The target was a ParB/Sulfiredoxin domain-containing protein from Bacillales.

Target sequence: MSKGLGRGLDALIPHLDSEDHIQHVAVRQLRPNPYQPRKTFAPEAMEELTESIRQHGLIQPILVRKSLHGYEIVAGERRWRAAKMANLKTVPVVVKDFSDEQVMEIALIENLQREDLNAMEVAQAYEKLMQQFHLTQEELAAKVGKSRPHVANFLRLLQLPPRVQEMLAAGELTMGHARALLGLPKSEDQIAWAERVVREKMSVRQLEEEIQKQRQRVSRETSKKKKPARSHFIVHAEEMLQQNLGTPVRIVPGKKKGRIEIDFYSEEDLNRIMDLILQGREEPR

Starting minibinder sequence: DDDDKIYIEIIIQIDIDIKIDKKGNIKIELNIYIFILYDKNGDDSVFTIDLYAGLKIEFDDGEIHISLTILLLIQFNDDTLFKLKLKIQ

This is the structural model for those sequences.
């Protein structure tokens, strides 16, 4: 109750302090905010809010600023509409001197508190707020009532390729998937893994484990790529050994030591190979 | 015209939501809000019209439930001139 109830208004509370005075103004003096996108109101939800206000009054004040035509609503439009429906004559307000820019900022932040926003909509809204109002991540976090790491995590989603962003917007990927994909250095890999996650319905843990395996495999392949070109001597030695032993032989040179790999396909084959290698050990009669 | 300033605001919002649960039940919800404000001379004569219309169609356990809710409020200054609540199931 405490955190959930105050979360939306808490994000706007940096403009309210304990010294702000609550006034009661006529409902007809309030005007909707011209800068704020309108939300659709379900009649059932309006009836519920209206009945609550009729029984208990309007407890949380409406945030307004003075204008030529009365008071412009900065936050609390739903409560104002419900108060009209409940036939209240006055409502409690807090009047503050907001600039047009501040009113637009508050309207965007209030819209951001919607429960139906997907992760990409939240990320894009965060970016828009930072750009339009020249905010740092820390300043934005304070204004939206979130931690700076929370804001940073959402903003990082914008670094993903557009195709991955579409999957996130569609709900096919979670924030956990996105975090794992951001650990990949190449966009091509991010797309390929994202498509695999959706196709195979991978969990975040599964994705992280598979990426770890792939990194180890790629690291080994990179090491093989860095090995020097095989000399003609080594290739020739391999051929000679293969001809003499009758089985594939591979010589792996190293800096301090080399390795000769000889395949055998059965115990009998191994015995044959050992006999060939040991031929040069003869006892004097 | 000297002191007669007229301000009119019209807001129309339409929202459509369709949800299908794991059992195949379908919920269709259409919500419309219309707000009209007429204000003469800055709070001297203020008419408002608030219209809420909600249509909900639910296909639940092989049954179809349809409901229409309409809330209409017409006010002049502080007085309610007309108020209608209509619900059809």
């Amino acid at each position: 109750m405490s955190k959930g109830l105050g979360r939306g208004l808490d994000a706007l509370i940096p403009h309210l302090d304990s010294e702000d005075h609550i006034q009661h103004v006529a409902v007809r003096q309030l005007r909707p905010n011209p800068y704020q996108p309108r939300k659709t109101f379900a009649p059932e939800a309006m009836e519920e809010l209206t009945e609550s206000i009729r029984q208990h009054g309007l407890i949380q004040p409406i945030l307004v600023r003075k204008s030529l035509h009365g008071y412009e609503i900065v936050a609390g439009e739903r409560r104002w509409r419900a108060a009209k429906m409940a036939n209240l004559k006055t409502v409690p307000v807090v009047v503050k001197d907001f600039s047009d820019e501040q009113v637009m900022e508050i309207a965007l932040i209030e819209n951001l508190q919607r429960e139906d926003l997907n992760a990409m909509e939240v990320a894009q809204a965060y970016e828009k707020l930072m750009q339009q109002f020249h905010l740092t991540q820390e300043e934005l976090a304070a204004k939206v009532g979130k931690s700076r790491p929370h804001v940073a995590n959402f903003l990082r989603l914008l670094q993903l390729p557009p195709r991955v962003q579409e999957m996130l917007a569609a709900g096919e990927l979670t924030m956990g998937h996105a975090r794992a994909l951001l650990g990949l250095p190449k966009s091509e890999d991010q797309i390929a893994w994202a498509e695999r996650v959706v196709r195979e319905k991978m969990s975040v843990r599964q994705l992280e484990e598979e990426i770890q395996k792939q990194r180890q495999r790629v690291s080994r392949e990179t090491s093989k790529k860095k090995k020097p070109a095989r000399s003609h001597f080594i290739v020739h030695a391999e051929e000679m050994l293969q001809q003499n032993l009758g089985t594939p032989v591979r010589i792996v040179p190293g800096k301090k030591k080399g390795r000769i790999e000889i395949d055998f396909y059965s115990e009998e084959d191994l015995n044959r190979i050992m006999d060939l290698i040991l031929q040069g050990r003869e006892e004097p009669r | 015209d000297d002191d007669d300033k007229i301000y009119i605001e019209i807001i129309i919002q339409i929202d459509i939501d369709i949800k299908i649960d794991k059992k195949g039940n379908i919920k269709i919800e259409l919500n419309i809000y219309i707000f009209i404000l007429y204000d003469k001379n800055g709070d001297d004569s203020v008419f408002t019209i608030d219209l809420y219309a909600g249509l909900k169609i639910e296909f639940d356990d092989g049954e179809i439930h349809i409901s229409l809710t309409i809330l209409l409020l017409i006010q002049f200054n502080d007085d309610t001139l007309f108020k209608l609540k209509l619900k059809i199931q």

All structures and binding effects described here were computed, not measured.

## Mutant 1

The predicted effect of I14T/G54N/L71K/N77D was strongly unfavorable for binding, and the starting design remained the running best. Binder L71 had packed against target P43, E47 and M85, so lysine may have put a charge on a largely nonpolar patch. The mutant could not be placed reliably, leaving its contacts unknown.

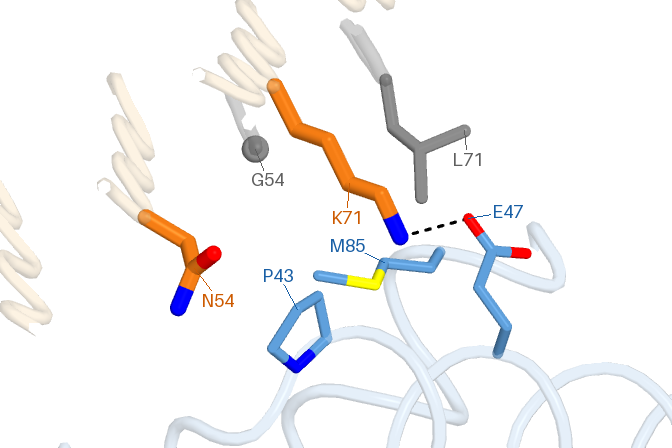
L71K and G54N near target P43, E47 and M85, with old side chains gray, new ones orange and target residues blue. Here and below, any dashes link polar atoms that lie close in one sampled model; the text follows the consensus of the predictions, so the two can differ.

## Mutant 2

In silico, Q13D/E29N/N31T raised affinity for the target, and this mutant became the running best. Binder residue 31 shifted its packing from target A42 to T40, while N29 made no lasting contact. Binder residue 13 left target K39 and only grazed R38 and T40. Aspartate may suit this basic loop, although no mutation was tested alone.

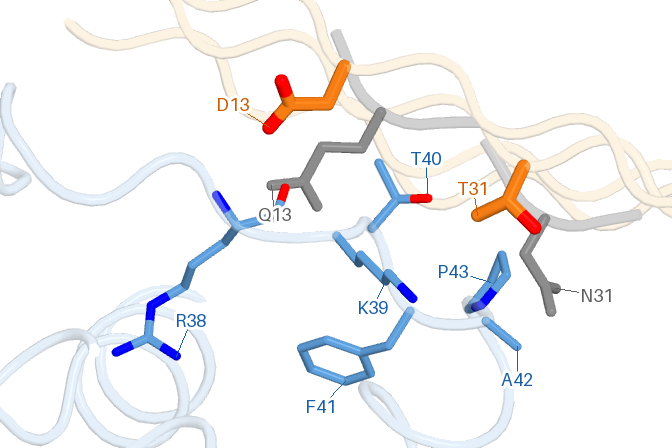
Q13D and N31T beside target R38, K39, T40 and A42.

## Mutant 3

With E9L/I14L/T48K/L73I, predicted affinity fell sharply, and no dependable complex emerged. Binder E9 had rested on target P32, L73 had packed against target K84 and M85, and T48 had hydrogen-bonded to that same K84. Replacing the threonine with lysine plausibly brought like charges together.

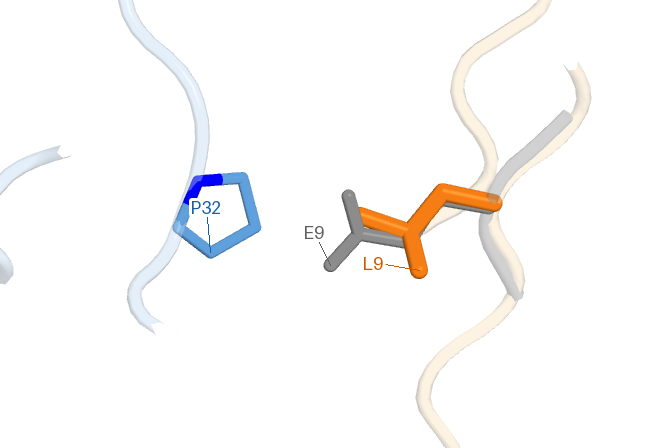
E9L near target P32, laid onto the earlier design's pose.

## Mutant 4

Relative to the running best, D13Q/D43K/N77D gave a poorer predicted binder. Binder residue 43 lost its hydrogen bond to target Q29, and binder T31 came off target T40. New contacts from binder D44 and D77 to target R28 apparently did not compensate.

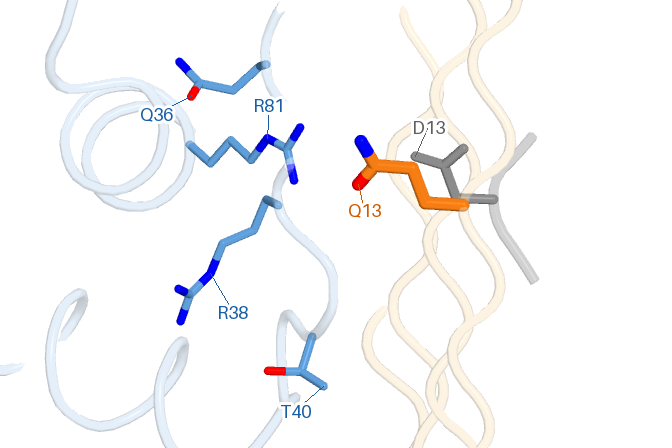
D13Q near target Q36, R38, T40 and R81.

## Mutant 5

After D13E/Y52E/N77Y/K85S, the binder showed a large loss in computed affinity and could not be positioned with confidence. Binder Y52 had packed against target P43, M46, R81 and M85, a surface that glutamate would probably cover poorly. K85S also removed the binder lysine that had paired with target E47.

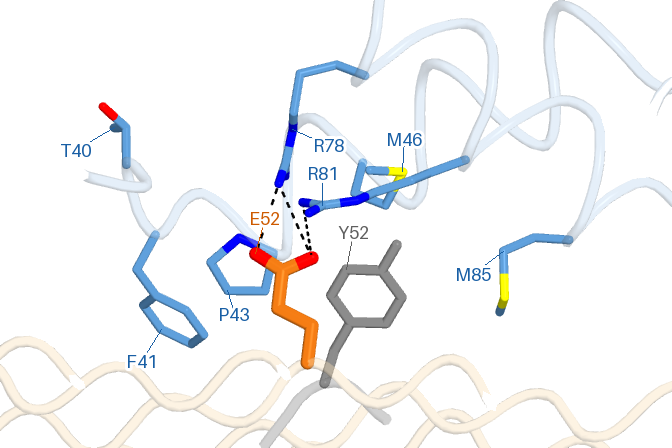
Y52E among target F41, P43, M46, R81 and M85.

## Mutant 6

The Y7K/T48E/Y52F/K83R mutant, set against the running best, was predicted to bind far more weakly, with no reliable pose. Binder Y7 had lain against target H69, and binder T48 had hydrogen-bonded to target K84. Y52F removed only a hydroxyl, but its effect could not be separated from the others.

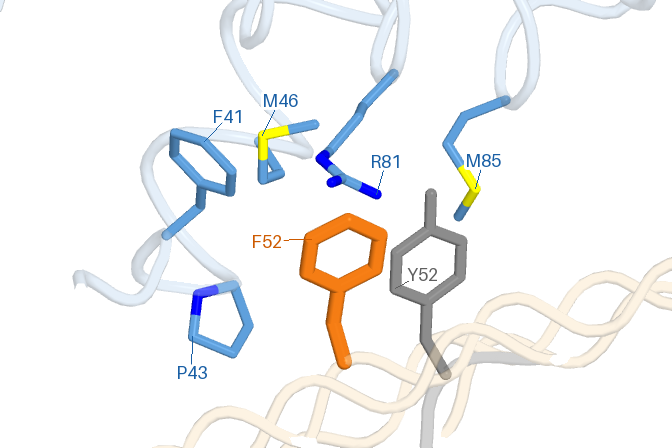
Y52F among target F41, P43, M46, R81 and M85.

## Mutant 7

The modelled effect of D44V/N77D/D78G/K83Q was strongly favorable for binding, and all four mutations entered the running best. Binder K83 had sat near the like charge of target R54. Glutamine removed that pairing, kept the hydrogen bond to the target M85 backbone and added one to N87. Binder residue 78 traded a salt bridge with target R28 for a backbone hydrogen bond to K89, and binder E9 gained a salt bridge with target R31. Any of these changes may have contributed.

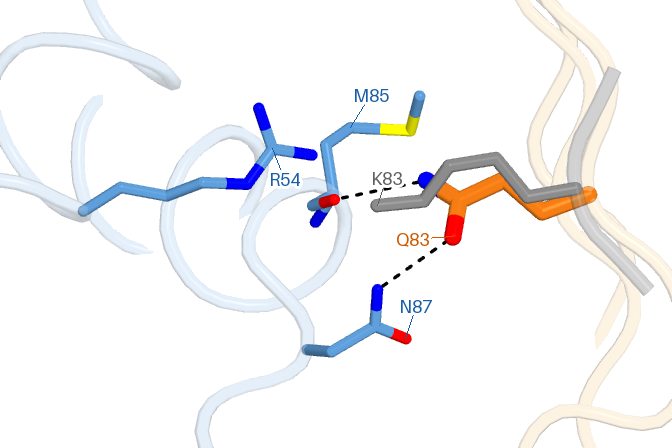
K83Q near target R54, M85 and N87.

## Mutant 8

In silico, N29E/D77N/Q83K, which restored three starting residues, greatly lowered affinity. In the running best, binder N29 packed against target T40 and A42, and binder Q83 bonded to target N87. Charged replacements may have disturbed these contacts, but the modelled complex was too uncertain to tell.

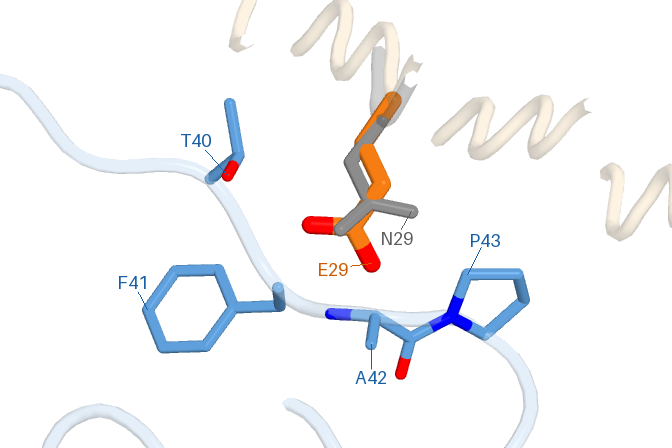
N29E near target T40 and A42, laid onto the earlier design's pose.

## Mutant 9

With L37D/D39L/L71K, expected affinity dropped steeply, and the binding mode was unresolved. Binder L37 and D39 had both contacted target H69, while binder L71 had covered target P43, M46, E47 and M85. As in mutant 1, lysine at 71 accompanied a large loss, consistent with a preference for a nonpolar side chain.

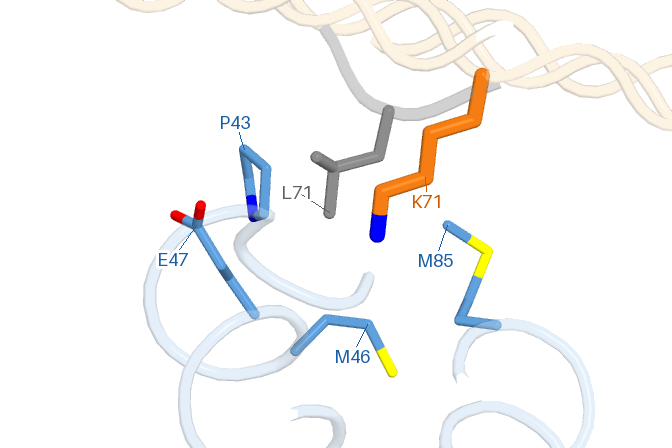
L71K near target P43, M46, E47 and M85, laid onto the earlier design's pose.

## Mutant 10

Relative to the running best, Y52L/G54V/K56R/D77E gave a much poorer predicted binder. Leucine at binder position 52 still reached target F41, P43, M46 and M85, but lost the tyrosine's packing and hydrogen bond with R81. Binder V54 packed on target P43, and binder R56 and E77 formed salt bridges with target E44 and R28, respectively. The loss despite these additions suggested that the tyrosine's reach and hydroxyl mattered.

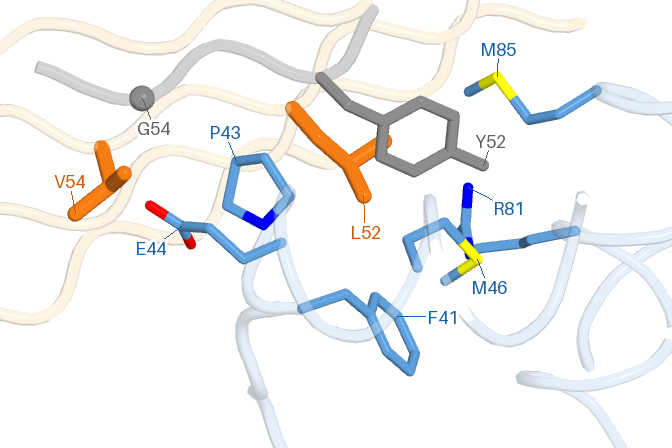
Y52L and G54V among target F41, P43, M46, R81 and M85.

## Mutant 11

After Y33F/V46W/L71F/K85R, the binder showed a loss in predicted affinity. Binder F33 retained the packing on target P32 and W80, and W46 settled against target R28. However, binder F71 lost target M46, and residue 85 exchanged its salt bridge with target E47 for a possibly repulsive position near R54.

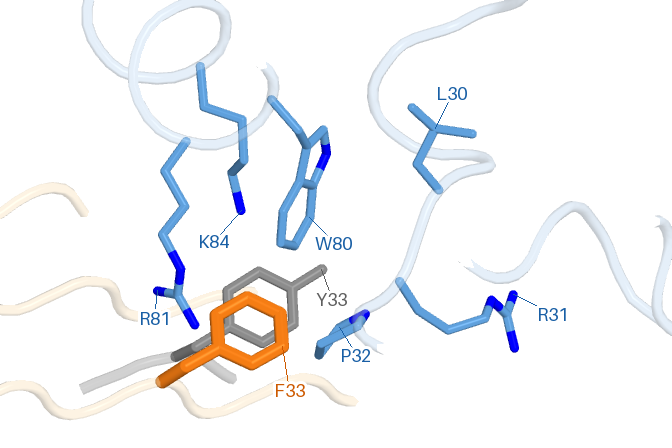
Y33F near target R31, P32, W80 and R81.

## Mutant 12

The D15L/D17A/D50N/D79I mutant was modelled as a far weaker binder than the running best and had no trustworthy pose. Binder D15, D50 and D79 had formed salt bridges with target R38, K84 and K89, respectively. Removing four carboxylates probably eroded the charge match with this basic surface.

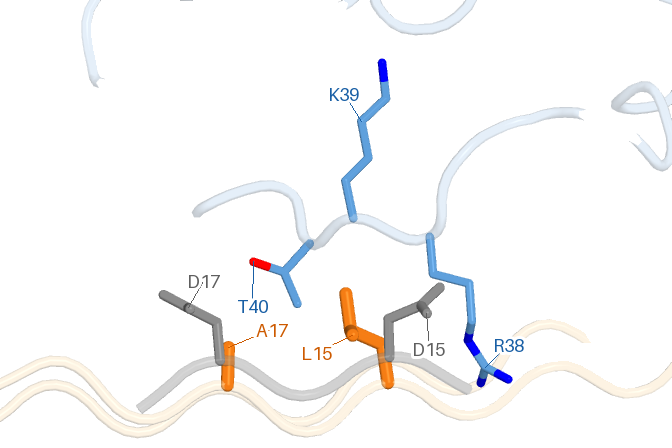
D15L and D17A near target R38, K39 and T40, laid onto the earlier design's pose.

## Mutant 13

The computed effect of D15H/L37K/Q75I/Q83M was strongly unfavorable for binding. New contacts could not be assigned, but the mutations removed the binder groups that had formed a salt bridge with target R38 and hydrogen bonds with K84, M85 and N87. Isoleucine and methionine are poor substitutes for glutamine's amide, which may explain part of the loss.

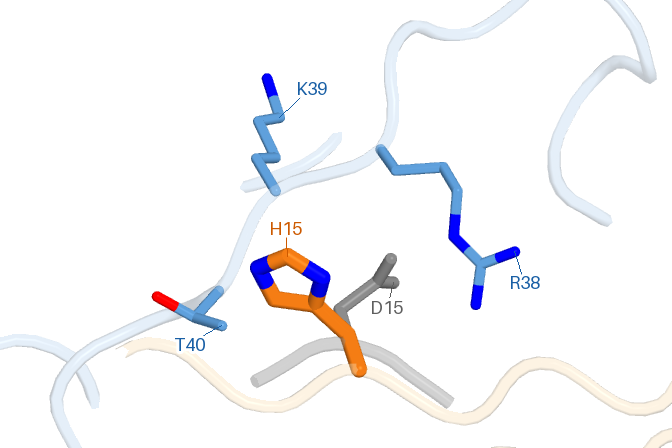
D15H near target R38, K39 and T40, laid onto the earlier design's pose.

## Mutant 14

In silico, Y7E/V44I/T69S/Q83K left affinity about the same, and the running best was kept. Binder K83 lost the bond to target N87 and again lay near R54, while binder E7 and S69 gained hydrogen bonds to target H69 and E44, respectively. Either these changes offset each other or lysine at 83 cost little.

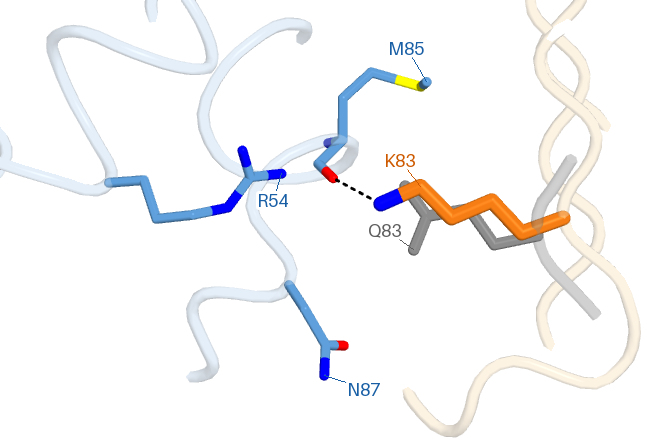
Q83K near target R54, M85 and N87.

## Mutant 15

With Y7S/L71F/Q83L, predicted affinity fell. Binder S7 scarcely reached target H69, L83 could not make glutamine's hydrogen bonds, and binder K85 lost its salt bridge with target E47. Binder F71 again missed target M46, suggesting that a flat ring fitted less well than leucine.

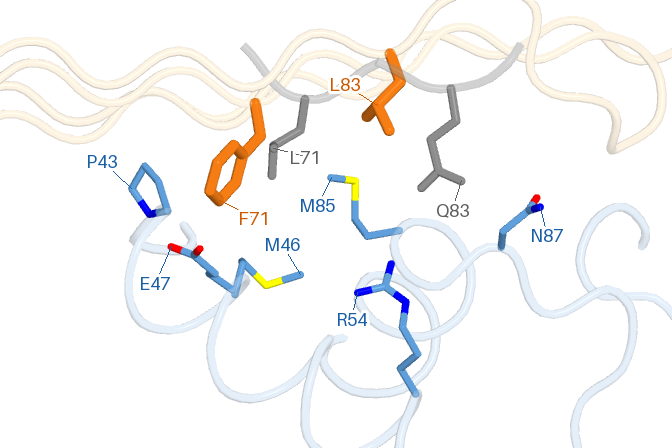
L71F and Q83L near target P43, M46, E47, M85 and N87.

## Mutant 16

Relative to the running best, L37D/D50N/E63K/Q83E gave a far poorer predicted binder, whose placement was uncertain. As in mutant 12, D50N removed the binder charge that had paired with target K84. Binder E83 could not donate a side-chain hydrogen bond to the target M85 backbone, and L37D replaced a leucine that had rested on target H69. Each was a plausible contributor.

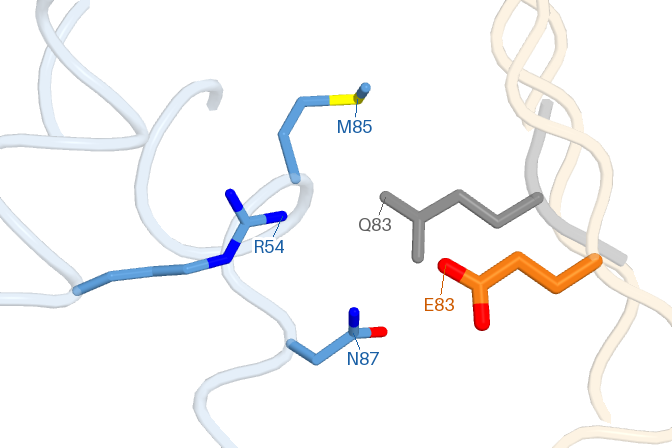
Q83E near target R54, M85 and N87, laid onto the earlier design's pose.

## Mutant 17

After D39E/D77N/G78D/Q83R, predicted affinity was roughly level with the running best, which was retained. Binder R83 kept the bond to the target M85 backbone, but lost N87 and approached R54. Binder D78 regained its salt bridge with target R28, possibly in compensation.

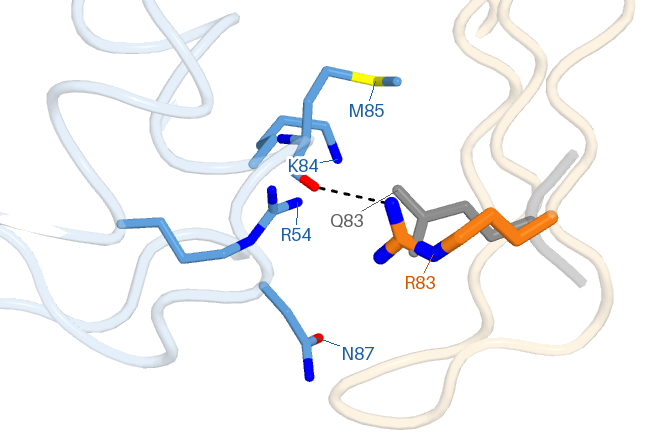
Q83R near target R54, K84, M85 and N87.

## Final design and target preferences

The overall best was mutant 7, which carried Q13D/E29N/N31T/D44V/N77D/D78G/K83Q and was predicted to bind far better than the starting design.

Final sequence: DDDDKIYIEIIIDIDIDIKIDKKGNIKINLTIYIFILYDKNGDVSVFTIDLYAGLKIEFDDGEIHISLTILLLIQFDGDTLFQLKLKIQ

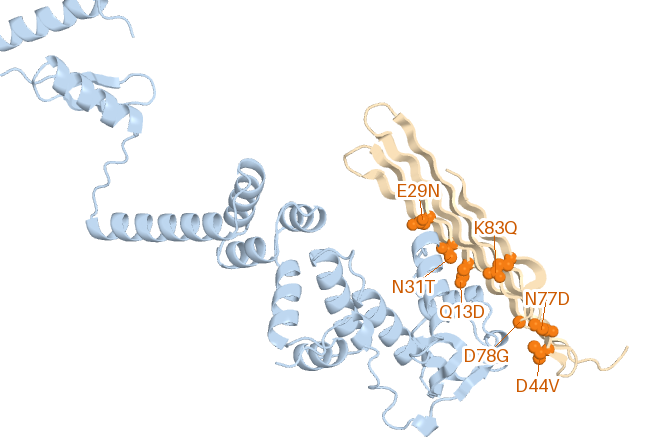
The final complex, with the target pale blue, the binder pale orange and side chains that differ from the start as orange spheres.

Because mutations always came in groups, preferences at single positions remained inferences. The predictions favored a sheet with a nonpolar center: binder Y52, L71 and L73 covered the target patch around P43, M46 and M85, with the tyrosine also bonding to R81. An aromatic ring at binder 33 met target P32 and W80.

Around this center, the predictions favored complementary charges, with binder E9, D15, D50 and D79 facing target R31, R38, K84 and K89, and binder K85 facing target E47. Neutral polar side chains completed the interface: binder N29 and T31 near target T40, binder T48 and Q75 at target K84, and binder Q83 at target M85 and N87, although lysine or arginine at 83 was tolerated in some combinations.

The predictions disfavored combinations that replaced binder Y52, put lysine or phenylalanine at 71, placed a charge at 37 or 48, or removed the acids at 15 and 50.